Design review of a nanobody against a YbjN domain-containing protein

The target is a YbjN domain-containing protein from Actinomycetes, and the sequence used may be a single domain of it. The binding site is formed mostly by strands and their neighboring loops. All structures here are models, and every effect on binding is a computed estimate that no experiment has checked.

Target sequence: MATWADLKSYARSNYKISDEQQDLIKLVFETGNLRSQAVLLCHVTLADADEDWVQIESPFGELNSVNLVQALREVGNTLCGGVSVVGDMVTFRHAVPLLNLNINEFERPLALVTSTADRLEHLLTGADRY

Starting nanobody sequence: QVQLQESGGGLVQTGGSLRLSCKASGRTISDYAMAWSRQAPGKQREFVASINSDGLIRYYSGSVKGRFTVSRDNAKETVYLQMNDLKPEDSAVYYCAAARGGGGPPVLEYYDYWGRGTQVTVSS

Computed backbone of the complex, before any changes:
Amino acid sequence: MATWADLKSYARSNYKISDEQQDLIKLVFETGNLRSQAVLLCHVTLADADEDWVQIESPFGELNSVNLVQALREVGNTLCGGVSVVGDMVTFRHAVPLLNLNINEFERPLALVTSTADRLEHLLTGADRY
Amino acid sequence: QVQLQESGGGLVQTGGSLRLSCKASGRTISDYAMAWSRQAPGKQREFVASINSDGLIRYYSGSVKGRFTVSRDNAKETVYLQMNDLKPEDSAVYYCAAARGGGGPPVLEYYDYWGRGTQVTVSS
């Protein structure tokens, strides 16, 4: 997998897509107990360089309803990814470069972002809204 | 609390260039991701470009990649959209948007503050 177009094609064949734009794919994963988790794949270009990346991002709560200190402590137990805030949304995210990307180098971080965001949402809010 | 005002729109011929500016007031934009969107008559508002708070990460819709460049000057509280090789399908009202946080993803729903827009018209 070497391009954003390749990744989009892979995602269409392998995941449930709830929305697709030219540089954004929204995935939905069933995470058990009638819960699901939305995950965003974002095409990112660094600083006008020719470096294309995919950012894997999943919101897990709202800024006013999430214990951020607890979230940061829980994220310390993950192999990759970090917590970010965009507007009022608290998200868990990780990015990988597309050049020479092997499928496991995409699928493993995707699985970790998905499961970590779902766990954070469940633990910190008790709701499945993301 | 952040107020945004776009400028620089106008009428231009196919193949021409324009530079849009978005001036922010009320708060500094150094903590804000900034985005550009556009809306043509009868169409949905669409993402054009975004830039994270320190300018290092930029997103472009595929329809503008290679032709448009987003940039920012935090000291002037301004974000820019340089539009080159303009096409009739680029005709729209262009809106500037801001969201507090560093990411700048191409998800317009994350952006809380919006400008009034500036018209860009590209003639054949």

Residues are numbered sequentially along each chain, without antibody-specific numbering. The nanobody's CDR2 lies against the target's Val44 and Ala47, with binder Tyr59 hydrogen-bonding to target Gln55. From the framework, Gly62 and Lys65 reach the target's Asp23 and Asp52, respectively. CDR3 covers a largely nonpolar patch of target Leu24, Leu40, Cys42 and Val86, and makes a backbone hydrogen bond to target Gly87. Each round mutates the best nanobody so far, called the parent, and is compared with it.

Round 1 combines Gly103Ala and Tyr110His in CDR3, and predicted affinity decreases sharply. In the parent, Gly103 only grazes the target's Val86 and Arg93, while Tyr110 rests on its Leu40 and Val86. The variant has no reliable pose from which to read new contacts. A smaller, more polar ring may cover that patch poorly, or alanine may restrict the loop, but the two effects cannot be separated. Neither mutation is kept.

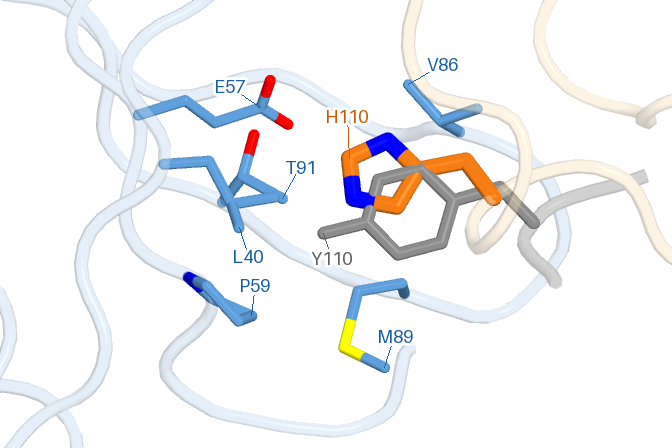
Tyr110His is shown near target Leu40, Val86 and Met89, with the old side chain in gray, the new one in orange and target residues in blue. Each close-up shows one of several predicted models, with close polar atoms joined by dashes; some don't hold up in repeat predictions, and the text doesn't count them.

Round 2 tries Arg100His in CDR3, which scores about level with the parent. Both residues hydrogen-bond to target Gly87 through the main chain, which may explain why the side chain can be exchanged. Binder Gly102 gains a backbone bond to target Val85 without a clear benefit, and the parent stays.

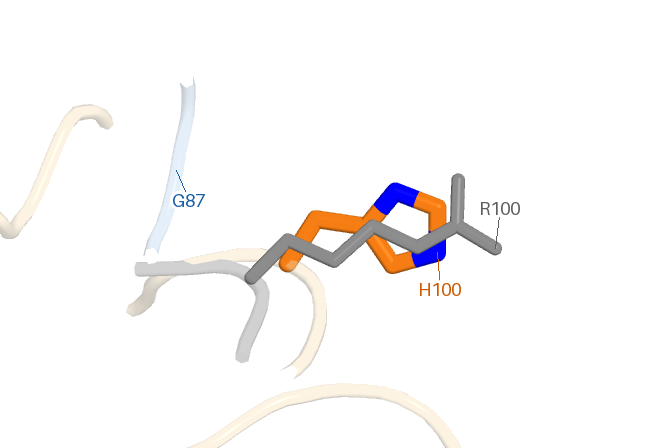
Arg100His is shown with target Gly87.

In round 3, Tyr59Phe in CDR2 leaves predicted affinity essentially unchanged. Removing the hydroxyl gives up the hydrogen bond to target Gln55, but the ring stays on target Val44 and also meets His43. The bond from binder Gly102 to target Val85 appears again. The Gln55 bond seems dispensable, or its loss is offset, and the mutation is not adopted.

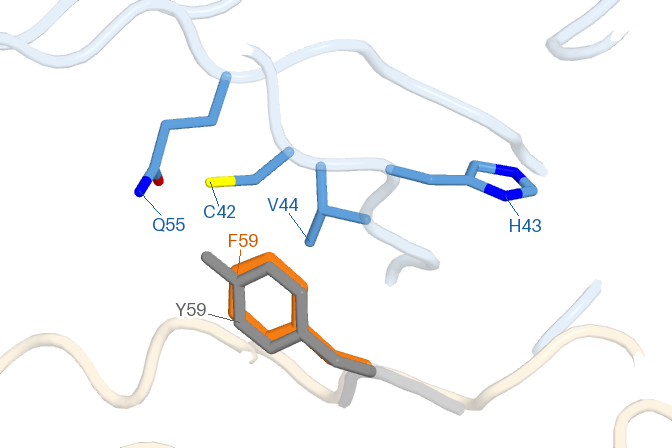
Tyr59Phe is shown among target Cys42, His43, Val44 and Gln55.

Round 4 pairs Tyr59Phe with Tyr110Gly, and the variant is predicted to bind worse. The model cannot place it with confidence. Since Tyr59Phe alone is neutral on this same parent, the likelier cause is Tyr110Gly, which removes the ring covering the target's Leu40 and Val86. The pair is dropped.

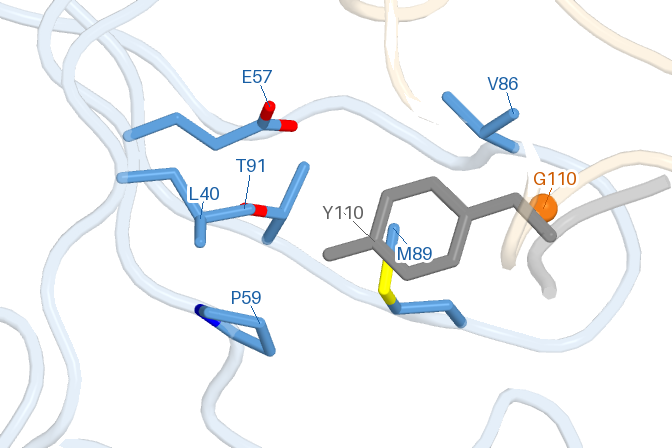
Tyr110Gly is shown near target Leu40, Glu57, Val86 and Met89.

Round 5 introduces Ala99Val in CDR3, and predicted affinity increases. Alanine only brushes the target's Val86 and Gly87, whereas valine packs against Val86, plausibly because its extra methyl groups fill the space beside that nonpolar side chain. Binder Pro105 loses its own contact with target Val86, and Gly102 bonds to target Val85. That bond also appears in neutral variants, so the new packing is the better explanation. This design becomes the parent.

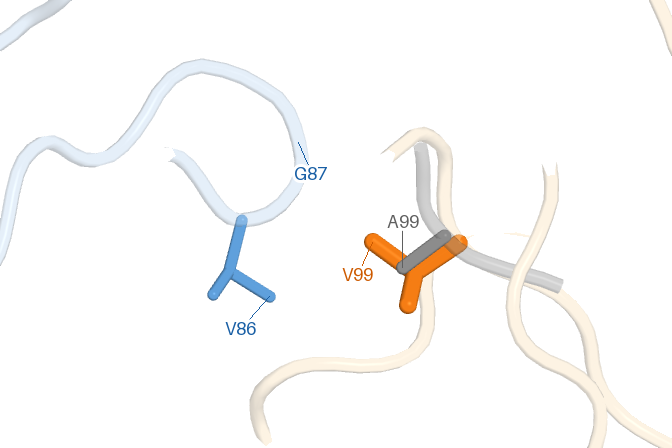
Ala99Val is shown beside target Val86 and Gly87.

Round 6 tests Ala33Gly in CDR1, a mutation that is expected to hurt. Neither residue makes a lasting contact with the target, so the contacts do not explain the result. Glycine might loosen the nanobody's own structure. Ala33 stays.

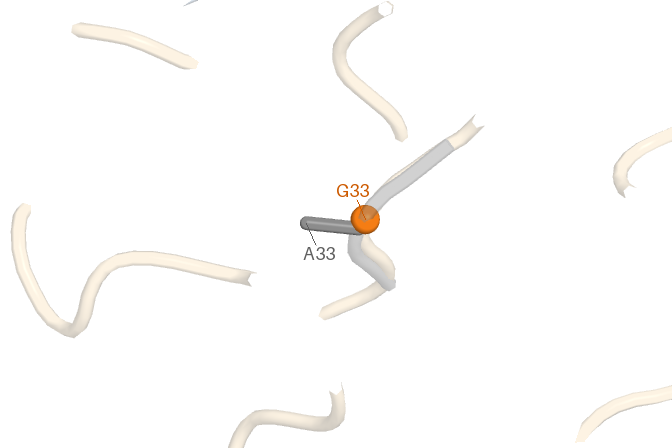
Ala33Gly is shown with no target residue near enough to draw.

In round 7, Asp112Leu in CDR3 is computed to be roughly neutral. Aspartate sits at the fringe of the interface, just reaching target Gly87, and leucine only skims Gly87 and Asp88. A greasy side chain apparently finds little to bury itself against here, and the parent is retained.

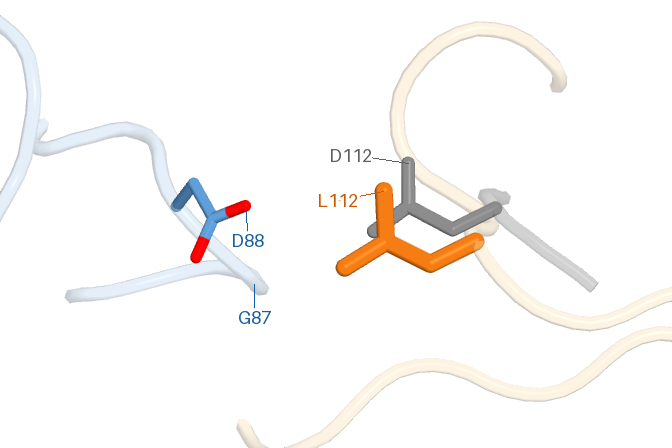
Asp112Leu is shown near target Gly87 and Asp88.

Round 8 makes Gly102Tyr in CDR3, which scores below the parent. Glycine's backbone bond to target Val85 is lost, and tyrosine finds no stable contact in exchange, although binder Pro105 returns to target Val86. Approaching the strand this closely may require glycine's small size or its backbone freedom. The mutation is set aside.

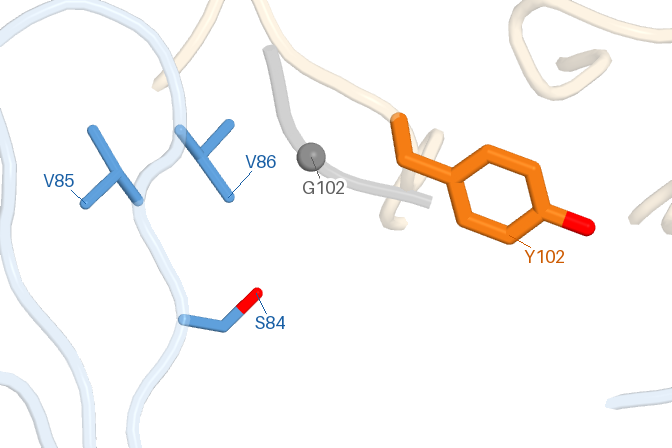
Gly102Tyr is shown with target Ser84, Val85 and Val86.

Round 9 combines Gly101Leu and Val107Ile in CDR3, and the pair is computed to be unfavorable. Gly101 lightly touches target Val85, and leucine extends that to Val86 and Gly87 without packing firmly. Val107 sits on the target's Leu24 and Leu40, but isoleucine keeps only Leu40. Binder Gly102 also loses its bond to target Val85. The added bulk may displace the loop, though neither mutation can be singled out, and both are discarded.

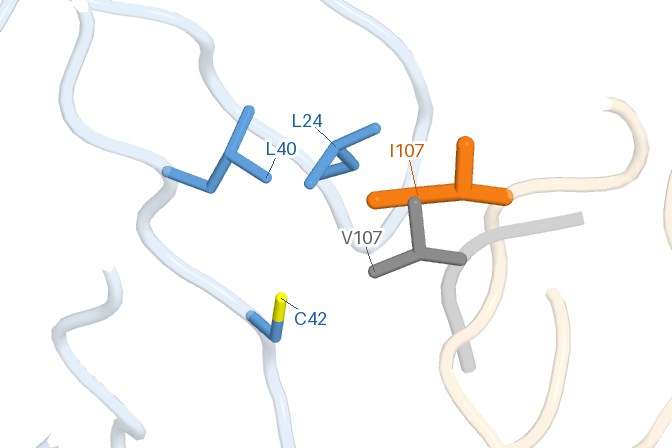
Val107Ile is shown among target Leu24, Leu40 and Cys42.

With Gly103Glu in round 10, predicted affinity decreases. Glycine makes only glancing contact with target Arg93, while glutamate forms a salt bridge to it, and binder Pro105 again settles on target Val86. These gains do not account for the outcome. An exposed ion pair often yields little once the displaced water is paid for, and losing glycine may strain the loop. Gly103 remains.

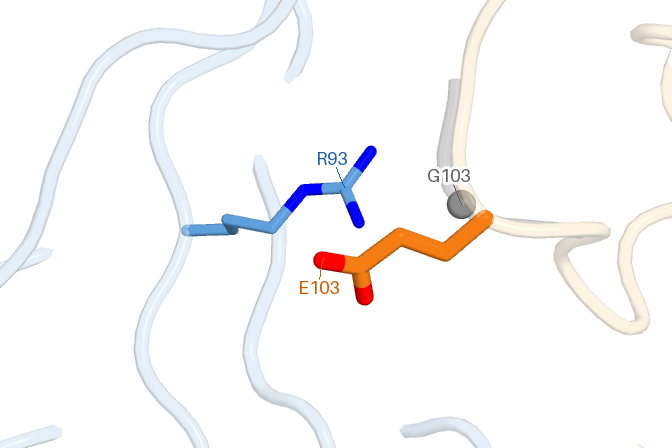
Gly103Glu is shown with target Arg93.

Round 11 tries Gly102Leu, which is predicted to bind far worse. The parent's backbone bond to target Val85 gives way to a model with no dependable pose. With both an aromatic and an aliphatic replacement faring poorly, the inference is that this position has little tolerance for bulk. The parent is unchanged.

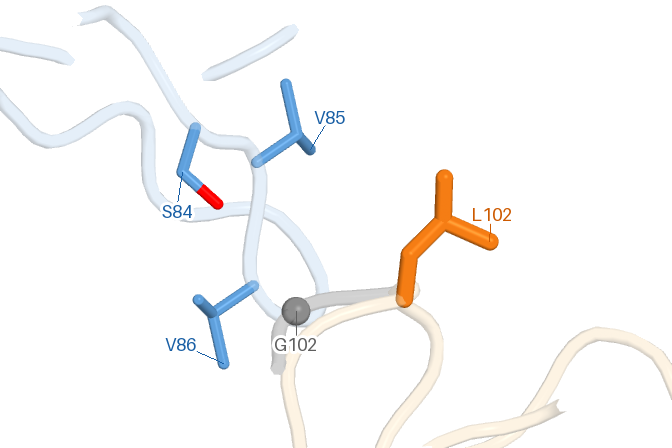
Gly102Leu is overlaid on the parent's pose, beside target Ser84, Val85 and Val86.

In round 12, Tyr59Ser scores above the parent. Tyrosine in this parent lies against the target's Val44 and Leu46, whereas serine hydrogen-bonds to the backbone of target His43. A short hydroxyl side chain may let CDR2 approach the strand and satisfy a main-chain group, something the neutral phenylalanine substitution could not offer. Ser59 is carried forward alongside Val99.

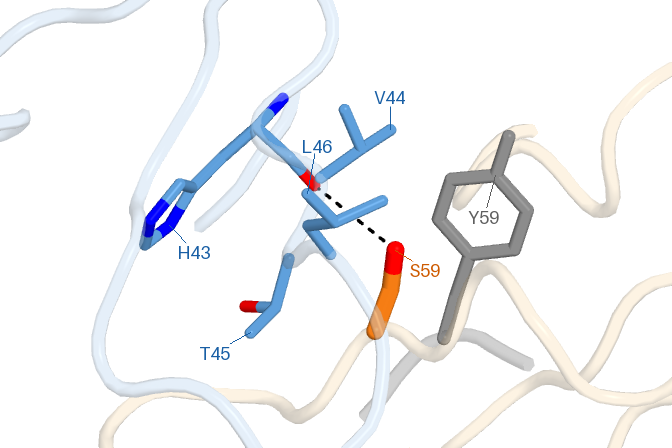
Tyr59Ser is shown along target His43, Val44, Thr45 and Leu46.

Round 13 combines Arg100His with Pro105Ala in CDR3, and predicted affinity increases substantially. Local contacts hardly change: histidine keeps the backbone bond to target Gly87, and alanine, like proline, only grazes the target's Cys42 and Gln55. Over in CDR2, Ile57 gains packing against target Val44. Replacing proline could relax the loop and let the nanobody seat better, but the contacts leave the size of the gain unexplained. Arg100His alone was neutral on an earlier parent and Pro105Ala has not been tried alone, so the credit belongs to the pair. Both enter the parent.

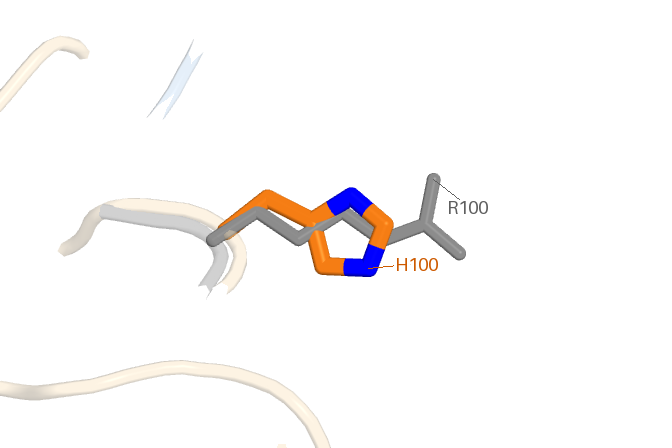
Arg100His is shown with no target residues drawn.

Round 14 tests Asp112Ser, with no appreciable change in predicted affinity. Aspartate's faint contact with target Gly87 disappears, and serine makes no persistent one. Acidic, nonpolar and small polar residues all behave similarly here, suggesting a peripheral position. Asp112 is left in place.

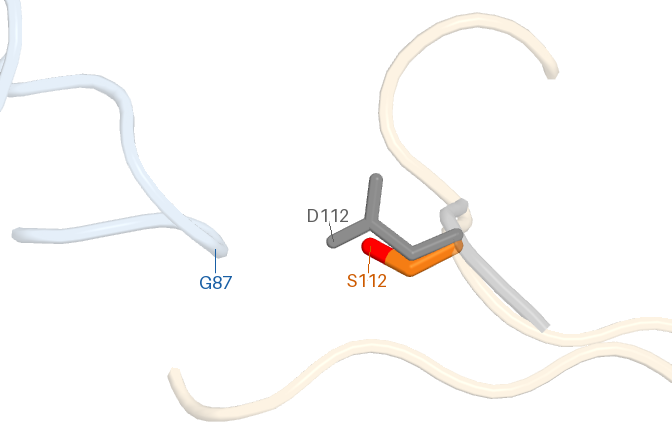
Asp112Ser is shown near target Gly87.

Round 15 pairs Ser59Tyr with Val99Ser, and the variant scores far below the parent. Tyrosine keeps serine's contact with target Val44 but trades the His43 backbone bond for one to Gln55. Ser99 bonds to the backbone of target Gly87 in place of valine's packing on Val86. Elsewhere, binder Ile57 leaves target Val44, Gly62 loses its bond to target Gln22, and Pro106 comes off target Asp23. The loss agrees with the earlier separate gains from Ser59 and Val99, though each mutation's share is unknown. Neither is kept.

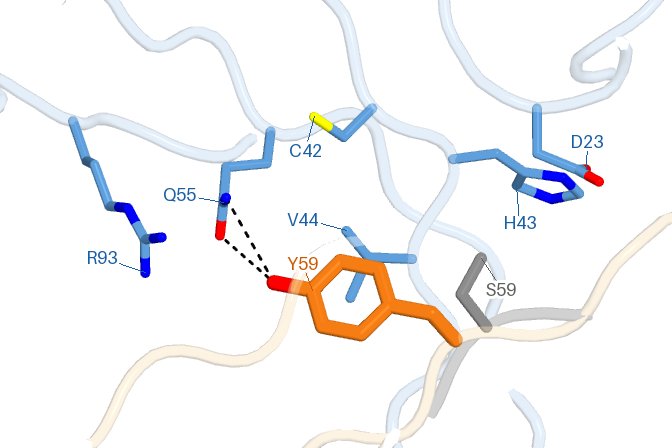
Ser59Tyr is shown among target Cys42, His43, Val44 and Gln55.

The best design overall comes from round 13 and carries Tyr59Ser, Ala99Val, Arg100His and Pro105Ala. It is predicted to bind far better than the starting nanobody, and its interface is modeled with confidence.

Final nanobody sequence: QVQLQESGGGLVQTGGSLRLSCKASGRTISDYAMAWSRQAPGKQREFVASINSDGLIRSYSGSVKGRFTVSRDNAKETVYLQMNDLKPEDSAVYYCAAVHGGGGAPVLEYYDYWGRGTQVTVSS

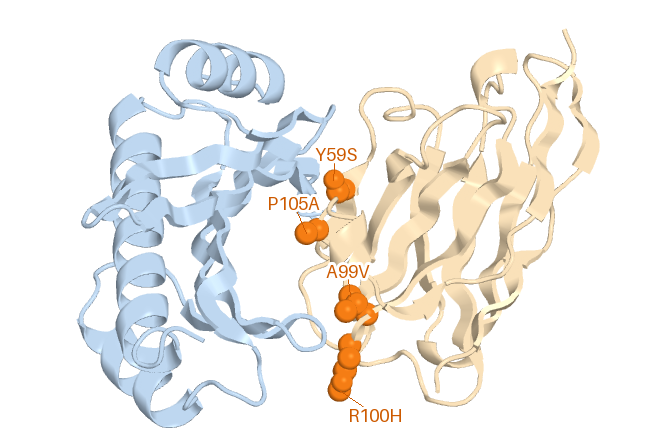
The whole final complex is shown with the target in pale blue, the binder in pale orange and the side chains that differ from the start as orange spheres.

For this target, the predictions favor a binder that meets the backbone closely and covers the nonpolar side chains beside it. In the final model, binder Leu56 and Arg58 pair through the main chain with target Ala47 and Thr45, while Ile57 rests on target Val44. Position 59 does best with a small hydroxyl that reaches the backbone of target His43. Framework residues 61 to 63 hydrogen-bond to target Gln22, and Lys65 offers a positive charge to target Asp52, although these contacts are not tested by mutation.

In CDR3, the predictions favor a compact hydrophobic residue at 99 against target Val86, His100 together with Ala105, and glycine at 102, with positions 100 and 102 bonding to the backbones of target Gly87 and Val85. Binder Pro106 and Val107 cover target Cys42 and Leu24. Tyr110 appears worth preserving, as it lies against the target's Glu57, Val86 and Met89 and hydrogen-bonds to Glu57, while position 112 offers little leverage. The models argue against adding bulk to the glycine run from 101 to 103, even for a salt bridge, against shrinking Tyr110, and against replacing Ala33 with glycine.